A nanobody and its mutants at the surface of a Rhizobium DUF86 protein

The starting design was a 117-residue nanobody lying across a largely helical face of its target, a DUF86 domain-containing protein from Rhizobium.

Target sequence: MSHGVITEIREARKVLLTLSIKDRELLVRRIVDEIHAVRNNDLSNGLFANSAGFDHLIAHTYDTIPSIARMDDENFGIVLDQFAELLNTVASILRGQPTVLH

Starting binder sequence: QLQLVESGGGLVQAGGSLRLSCTASGSTDSMGWFRQGPGKEREFVAVIARKSGITFYVDSVKGRFTISRDNAKNTLYLQMNSLKSEDTAVYYCAALKSEYEDDSLYWGKGTRVTVSS

A model of the two together, with the target as the first chain:
């Protein structure tokens, strides 16, 4: 799941100038949906049970999708890089757990 | 290959403090700590992102442990306060080399922390 979204971020990063505001909104929504899905799975497993910063980031991002999509290309790119970093960080935590992947 | 070297483990009384360090042989993306207690599986402790500085902690250490990093020195720290016997474990440094190129998690050899009552 996160691998697919990270690939989408990488591809979007290459072609920022071609992305409409609607394209950007849809991308950011897919990103935050993936972060939210990982958060929910980790709550059931107990890995991130009390990460207030993580929960705040999710809620704030949903509330600000229109604003994020309307950033200039440079700032939007920085936001995309931060999302990719977050998704990779969470994925590495899951890979580090002995029962996550086979 | 990226190499990670931990230090700072030792024997400490319950309620005491220790500071762990981990030096990477080169630049990293996210870095973190895992631990394995006697007879237990390895568990996540804390992680810090390179660019954003966002941190995550397992619930059992929140408020007692603080993760930080010095990117200029390629060094990761874990300040452990109010230590409990349940914190007894081998602590492993872990790192991602790059967010886009390398999915592998790199591991140190570990440093032993023993908390006595």
């Amino acid at each position: 799941m996160s691998h697919g979204v990270i690939t989408e971020i990488r591809e979007a990063r290459k072609v920022l100038l071609t992305l409409s505001i609607k394209d950007r909104e849809l991308l950011v929504r897919r990103i935050v949906d993936e972060i939210h899905a990982v958060r929910n799975n980790d709550l059931s497993n107990g890995l991130f049970a009390n990460s207030a910063g993580f929960d705040h980031l999710i809620a704030h991002t949903y509330d600000t999708i229109p604003s994020i999509a309307r950033m200039d290309d440079e700032n939007f790119g920085i936001v995309l890089d931060q999302f990719a970093e977050l998704l990779n960080t969470v994925a590495s935590i899951l890979r580090g757990q002995p029962t996550v992947l086979h | 290959q990226l190499q990670l070297v931990e230090s700072g483990g030792g024997l400490v009384q319950a309620g005491g403090s220790l500071r762990l360090s981990c030096t990477a042989s080169g630049s990293t993306d996210s870095m973190g700590w895992f631990r394995q207690g006697p007879g237990k599986e390895r568990e996540f402790v804390a992680v810090i992102a390179r660019k954003s500085g966002i941190t995550f902690y397992v619930d059992s250490v929140k408020g007692r442990f603080t993760i930080s990093r010095d990117n200029a020195k390629n060094t990761l720290y874990l300040q452990m306060n109010s230590l409990k016997s349940e914190d007894t474990a081998v602590y492993y440094c872990a790192a991602l080399k790059s967010e886009y190129e390398d999915d592998s998690l790199y591991w140190g050899k570990g440093t032993r922390v023993t908390v006595s009552s």

The binder's F44, V47 and F56 covered a mostly hydrophobic patch formed by target L47, F48, F54, L86, T89 and I93. The backbone of binder residues 50 to 52 hydrogen-bonded to target E85, while the CDR3 loop reached target R10, A84, N88, S92 and R95. Residues are numbered sequentially along each chain, without an antibody scheme.

All structures and outcomes here were computed from predicted interfaces, and none was measured. Each mutant was made from the best design so far, the incumbent, and compared with it.

The first mutant was D29→N + S30→R. Binder D29 lay near the like-charged target E85, and S30 packed against and hydrogen-bonded to target T89. The pair ranked far worse than the start. No reliable pose emerged. Arginine may have been too large for the serine's place, but the two mutations were not tested apart.

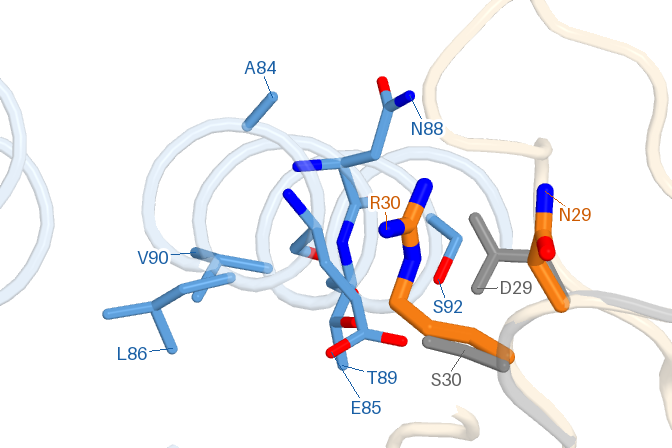
D29→N + S30→R is overlaid on the earlier pose near target E85 and T89, with old side chains gray, new ones orange and target residues blue. In every panel, a dashed line is a polar contact in that particular model; a bond that most other predictions lack is treated as absent in the text.

F56→A + L105→S changed two hydrophobic binder residues. F56 rested on target F48, F54, L86 and T89, and L105 on target S92. Predicted binding was much weaker, and the binder could not be placed with confidence. Loss of nonpolar surface at either site could have been responsible.

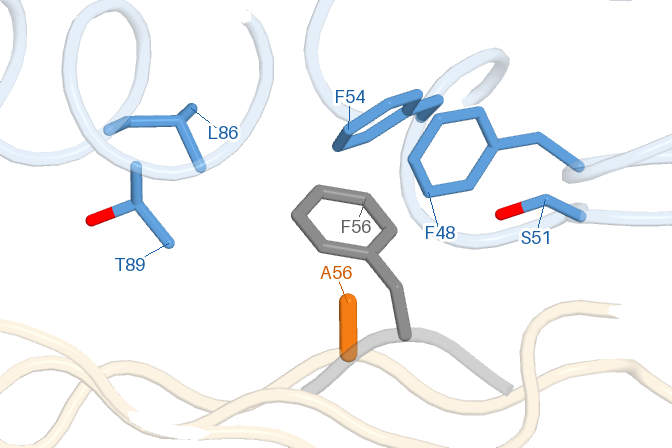
F56→A is shown among target F48, F54, L86 and T89.

E101→D shortened a binder side chain that had no consistent contact with the target. This mutant ranked better and became the incumbent. D101 made a backbone hydrogen bond to target N88, and elsewhere binder D29, F44 and I54 gained packing against target E85, Q97 and L86, respectively. Since the charge was unchanged, the shorter side chain probably helped by letting the loop settle differently.

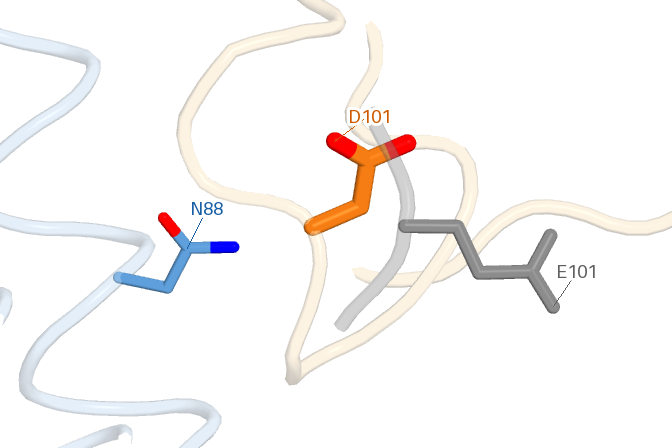
E101→D is shown beside target N88.

Next came V47→Y + Y100→K. Binder V47 touched target T89 and I93, while Y100 lay against target I9, R10, D81 and A84, with a hydrogen bond to D81 and a backbone hydrogen bond to R10. The mutant came out far behind in the prediction and had no dependable pose. Crowding at position 47 and loss of the ring at 100 were both plausible causes.

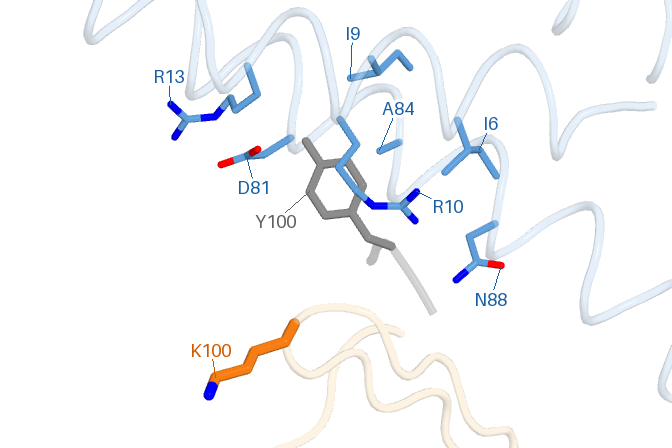
Y100→K is overlaid on the earlier pose near target I9, R10, D81 and A84.

S52→T + D102→E added a carbon to each of two binder side chains. S52 hydrogen-bonded to target E85 through side chain and backbone. D102 packed against and hydrogen-bonded to target H3, and made a backbone hydrogen bond to target R95. The mutant was predicted to bind more tightly, so both mutations joined D101 in the incumbent. The backbone bonds persisted, while T52 now touched target Q82, E102 exchanged target H3 for I6, and binder K51 reached target D81. The added packing may have outweighed the lost hydrogen bonds, though neither mutation could be credited alone.

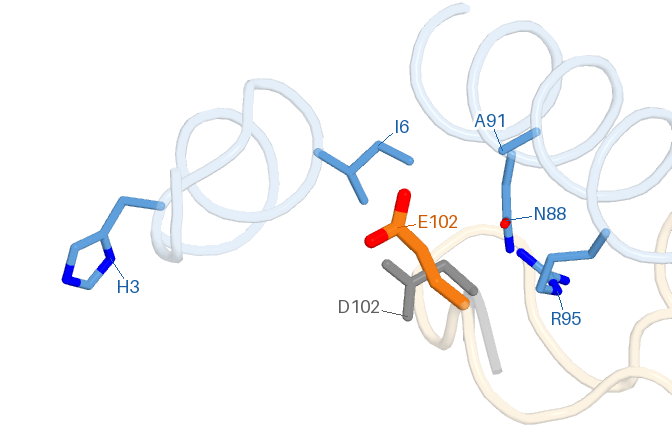
D102→E is shown with target H3, I6 and R95.

L105→T put a smaller, more polar residue where the binder's leucine met target S92. It ranked far worse. With no trustworthy pose there were no contacts to examine, but the result suggested that this site needed more hydrocarbon than threonine offered.

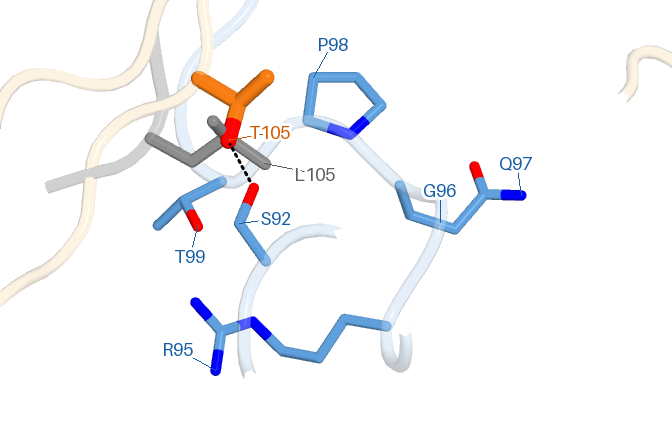
L105→T is shown near target S92, R95 and G96.

F56→Q replaced the binder ring that, in this incumbent, sat among target F48, S51, F54, L86 and V90. Predicted binding was far weaker, and the binder's placement became uncertain. An amide is costly to bury without hydrogen-bond partners, so glutamine was probably a poor match for this largely nonpolar patch.

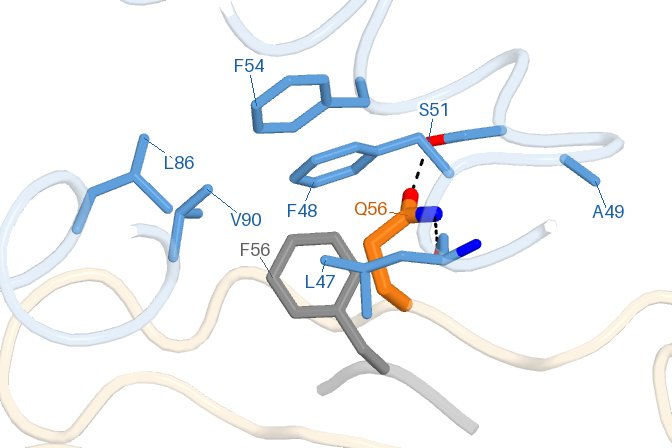
F56→Q is shown among target F48, S51, F54, L86 and V90.

K51→N altered a binder lysine that lay along target D81, Q82 and E85 and made a backbone hydrogen bond to E85. The mutant fell far behind in the prediction. N51 kept that bond and added a side-chain bond to E85, but no longer reached D81 or Q82. Binder D29 and R50 also lost their contacts with E85, although some packing appeared elsewhere. The new hydrogen bond apparently could not replace a long, positive side chain on this acidic surface.

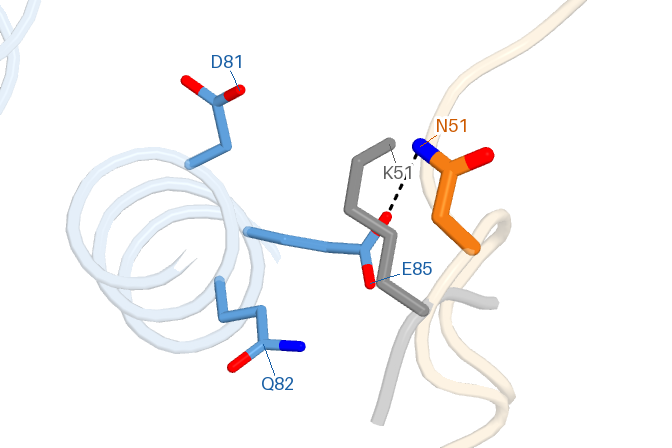
K51→N is shown against target D81, Q82 and E85.

Y100→M exchanged the binder tyrosine lying against target I9, R10, D81 and A84 for a flexible nonpolar residue. This mutant was predicted to bind much more weakly. M100 only grazed target R10, and the tyrosine's hydrogen bonds were gone. Hydrophobicity alone seemed insufficient where a broad ring and its hydroxyl had linked two segments of the target.

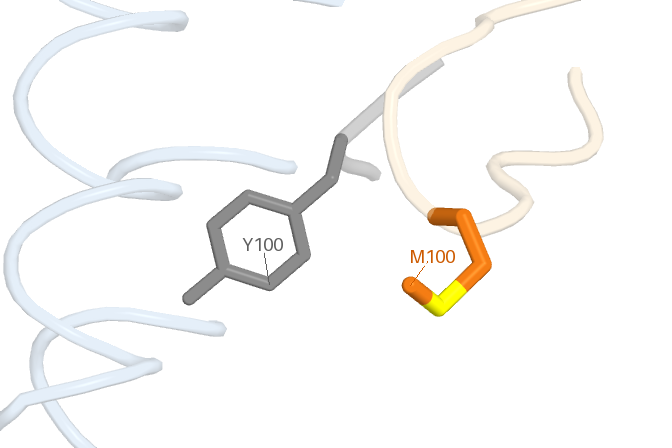
Y100→M is shown with the old binder overlaid on the new pose and no target residue close enough to draw.

K51→Y + F56→Y introduced tyrosines where the binder met the target's acidic stretch from D81 to E85 and its hydrophobic patch around F48 and F54. The combination ranked far worse and yielded no convincing pose. Removing a useful charge or burying a hydroxyl might each have done harm, and this mutant could not distinguish them.

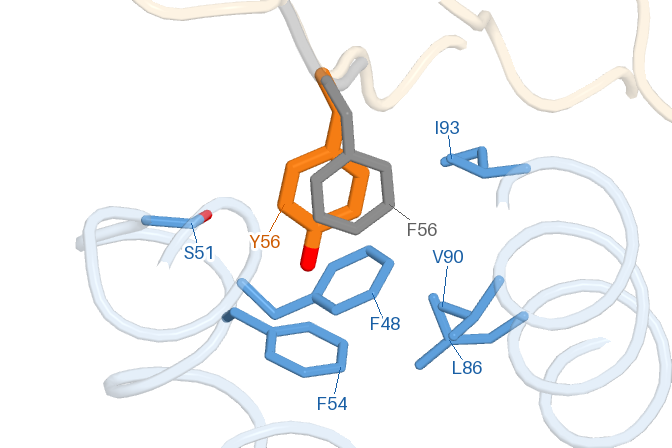
F56→Y is overlaid on the earlier pose among target F48, F54, L86 and V90.

L105→S, now on its own, shortened the binder's leucine over target S92. Predicted binding was much weaker. S105 made no lasting contact, and although binder E102 gained a hydrogen bond to target H3, binder F34, R42 and F44 lost interactions with target G96 and Q97. As with threonine, a small polar residue served poorly, perhaps because the leucine also supported the neighbouring framework contacts.

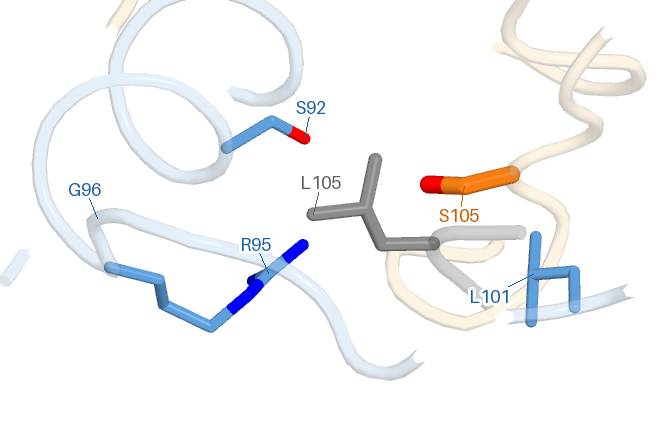
L105→S is shown near target S92, R95 and G96.

Y100→D placed a short acid where the binder's tyrosine had touched both R10 and D81 of the target. It came out far behind in the prediction. D100 had no stable contact, and binder F34 and F44 lost interactions with target Q97. The binder's D101 formed a salt bridge with target R10, but this evidently did not make up for the ring's packing.

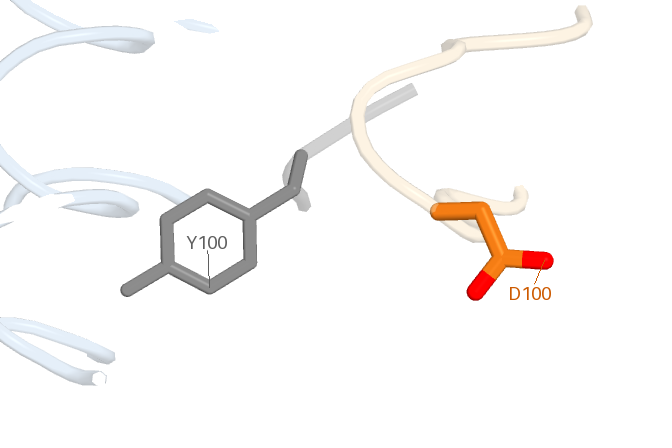
Y100→D is shown with the old binder overlaid on the new pose and no target residue within drawing distance.

E99→A trimmed a binder glutamate that touched target A84 and E85, lay near the like-charged D81 and made a backbone hydrogen bond to N88. The ranking was essentially unchanged, and the incumbent kept E99. A99 retained the E85 contact and the backbone bond, and binder E102 gained a hydrogen bond to target H3. The glutamate side chain seemed to contribute little overall, possibly because repulsion offset its packing.

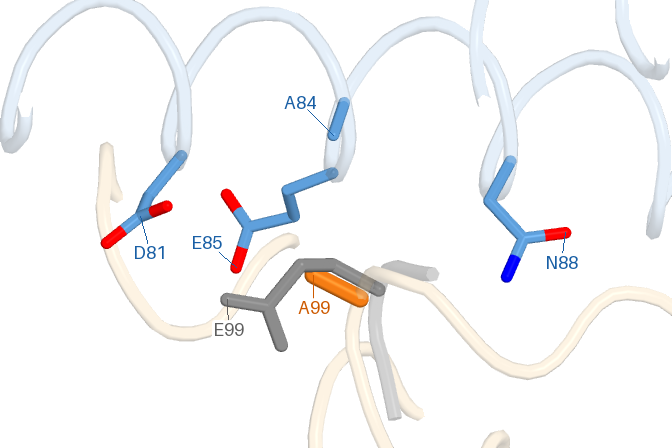
E99→A is shown with target D81, A84, E85 and N88.

T52→S + Y100→A restored the binder's original serine where threonine touched target Q82 and bonded through its backbone to E85, and removed the ring lying on target I9, R10, D81 and A84. The mutant ranked far worse, and its pose was unresolved. The earlier single mutations at position 100 made alanine the likelier cause, though the serine may have contributed.

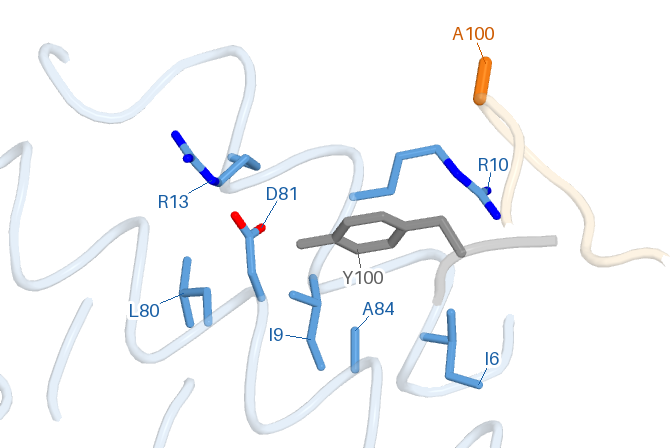
Y100→A is overlaid on the earlier pose near target I9, R10, D81 and A84.

L96→H put a polar ring in place of the binder leucine resting on target N88 and S92. The mutant was predicted to bind far more weakly. H96 kept both contacts and added a hydrogen bond to S92, so the local contacts did not explain the result. Farther away, binder F34, E41 and F44 lost interactions with target Q97 and P98, suggesting that histidine disturbed the seating of the framework.

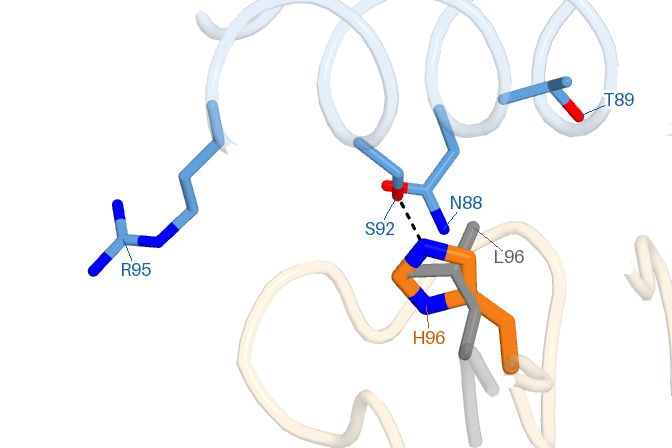
L96→H is shown beside target N88, T89 and S92.

K51→Y was then made alone, replacing the binder lysine along target D81, Q82 and E85. It ranked far worse. Y51 touched only E85 and lost the backbone hydrogen bond. Binder S30 and R42 gained contacts, but F34 and F44 lost interactions with target Q97. Both neutral replacements had now given up D81 and Q82, consistent with a need for lysine's charge and flexible reach.

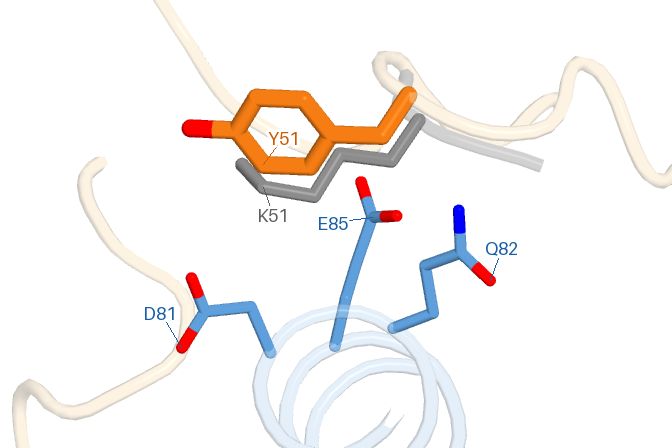
K51→Y is shown against target D81, Q82 and E85.

E99→W introduced a large ring where the binder's glutamate lay by target D81, A84, E85 and N88. Predicted binding was far weaker. W99 packed against A84 and N88 without the backbone hydrogen bond, the pose shifted, and the binder lost interactions with target E85 and Q97. Because alanine had been tolerated, excess bulk was a likelier cause than loss of charge.

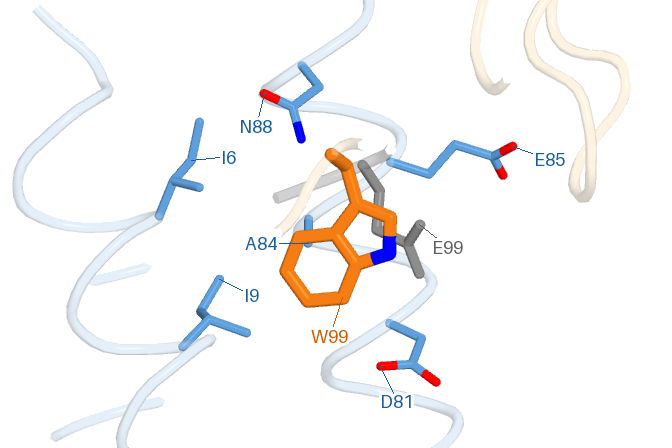
E99→W is shown among target D81, A84, E85 and N88.

L105→I changed the branching of the binder side chain on target S92. This mutant came out ahead in the prediction and became the incumbent. I105 touched target R95 as well as S92, and binder E102 gained a hydrogen bond to target H3, while binder F34 lost its contact with target Q97. Unlike serine and threonine, isoleucine preserved leucine's nonpolar volume, and its shape probably fitted the helix better.

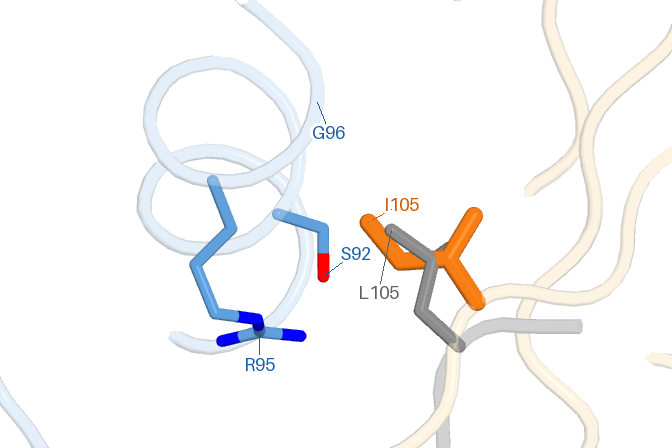
L105→I is shown near target S92, R95 and G96.

The best design of the series thus carried S52→T + E101→D + D102→E + L105→I. It ranked far better than the start, and its interface was predicted with confidence.

Final binder sequence: QLQLVESGGGLVQAGGSLRLSCTASGSTDSMGWFRQGPGKEREFVAVIARKTGITFYVDSVKGRFTISRDNAKNTLYLQMNSLKSEDTAVYYCAALKSEYDEDSIYWGKGTRVTVSS

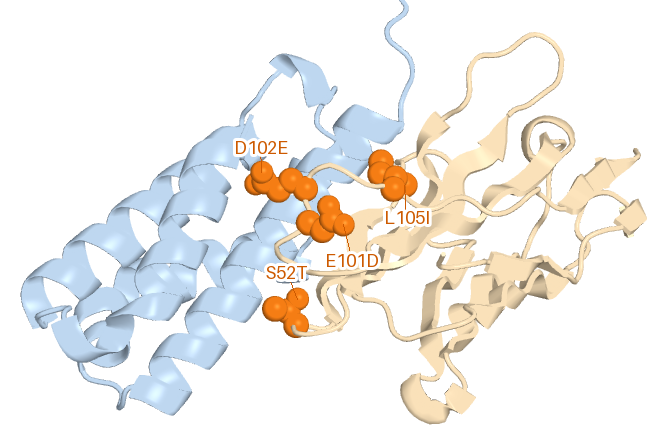
The final complex is shown with the target pale blue, the binder pale orange and the side chains that differ from the start as orange spheres.

Against this target, the predictions favored a binder with phenylalanine at 56 in the hydrophobic patch, lysine at 51 along the acidic helix, and tyrosine at 100 between target R10 and D81. Beside target S92 they favored sizeable aliphatic side chains, with leucine at binder position 96 and isoleucine ahead of leucine at 105. Gains came from conservative changes to the binder, including aspartate at 101 and the pairing of threonine at 52 with glutamate at 102, while position 99 accepted either glutamate or alanine. The predictions disfavored polar replacements at 56, 96 and 105, neutral replacements at 51, loss of the ring at 100 and tryptophan's bulk at 99, even when such a change brought a new hydrogen bond or salt bridge.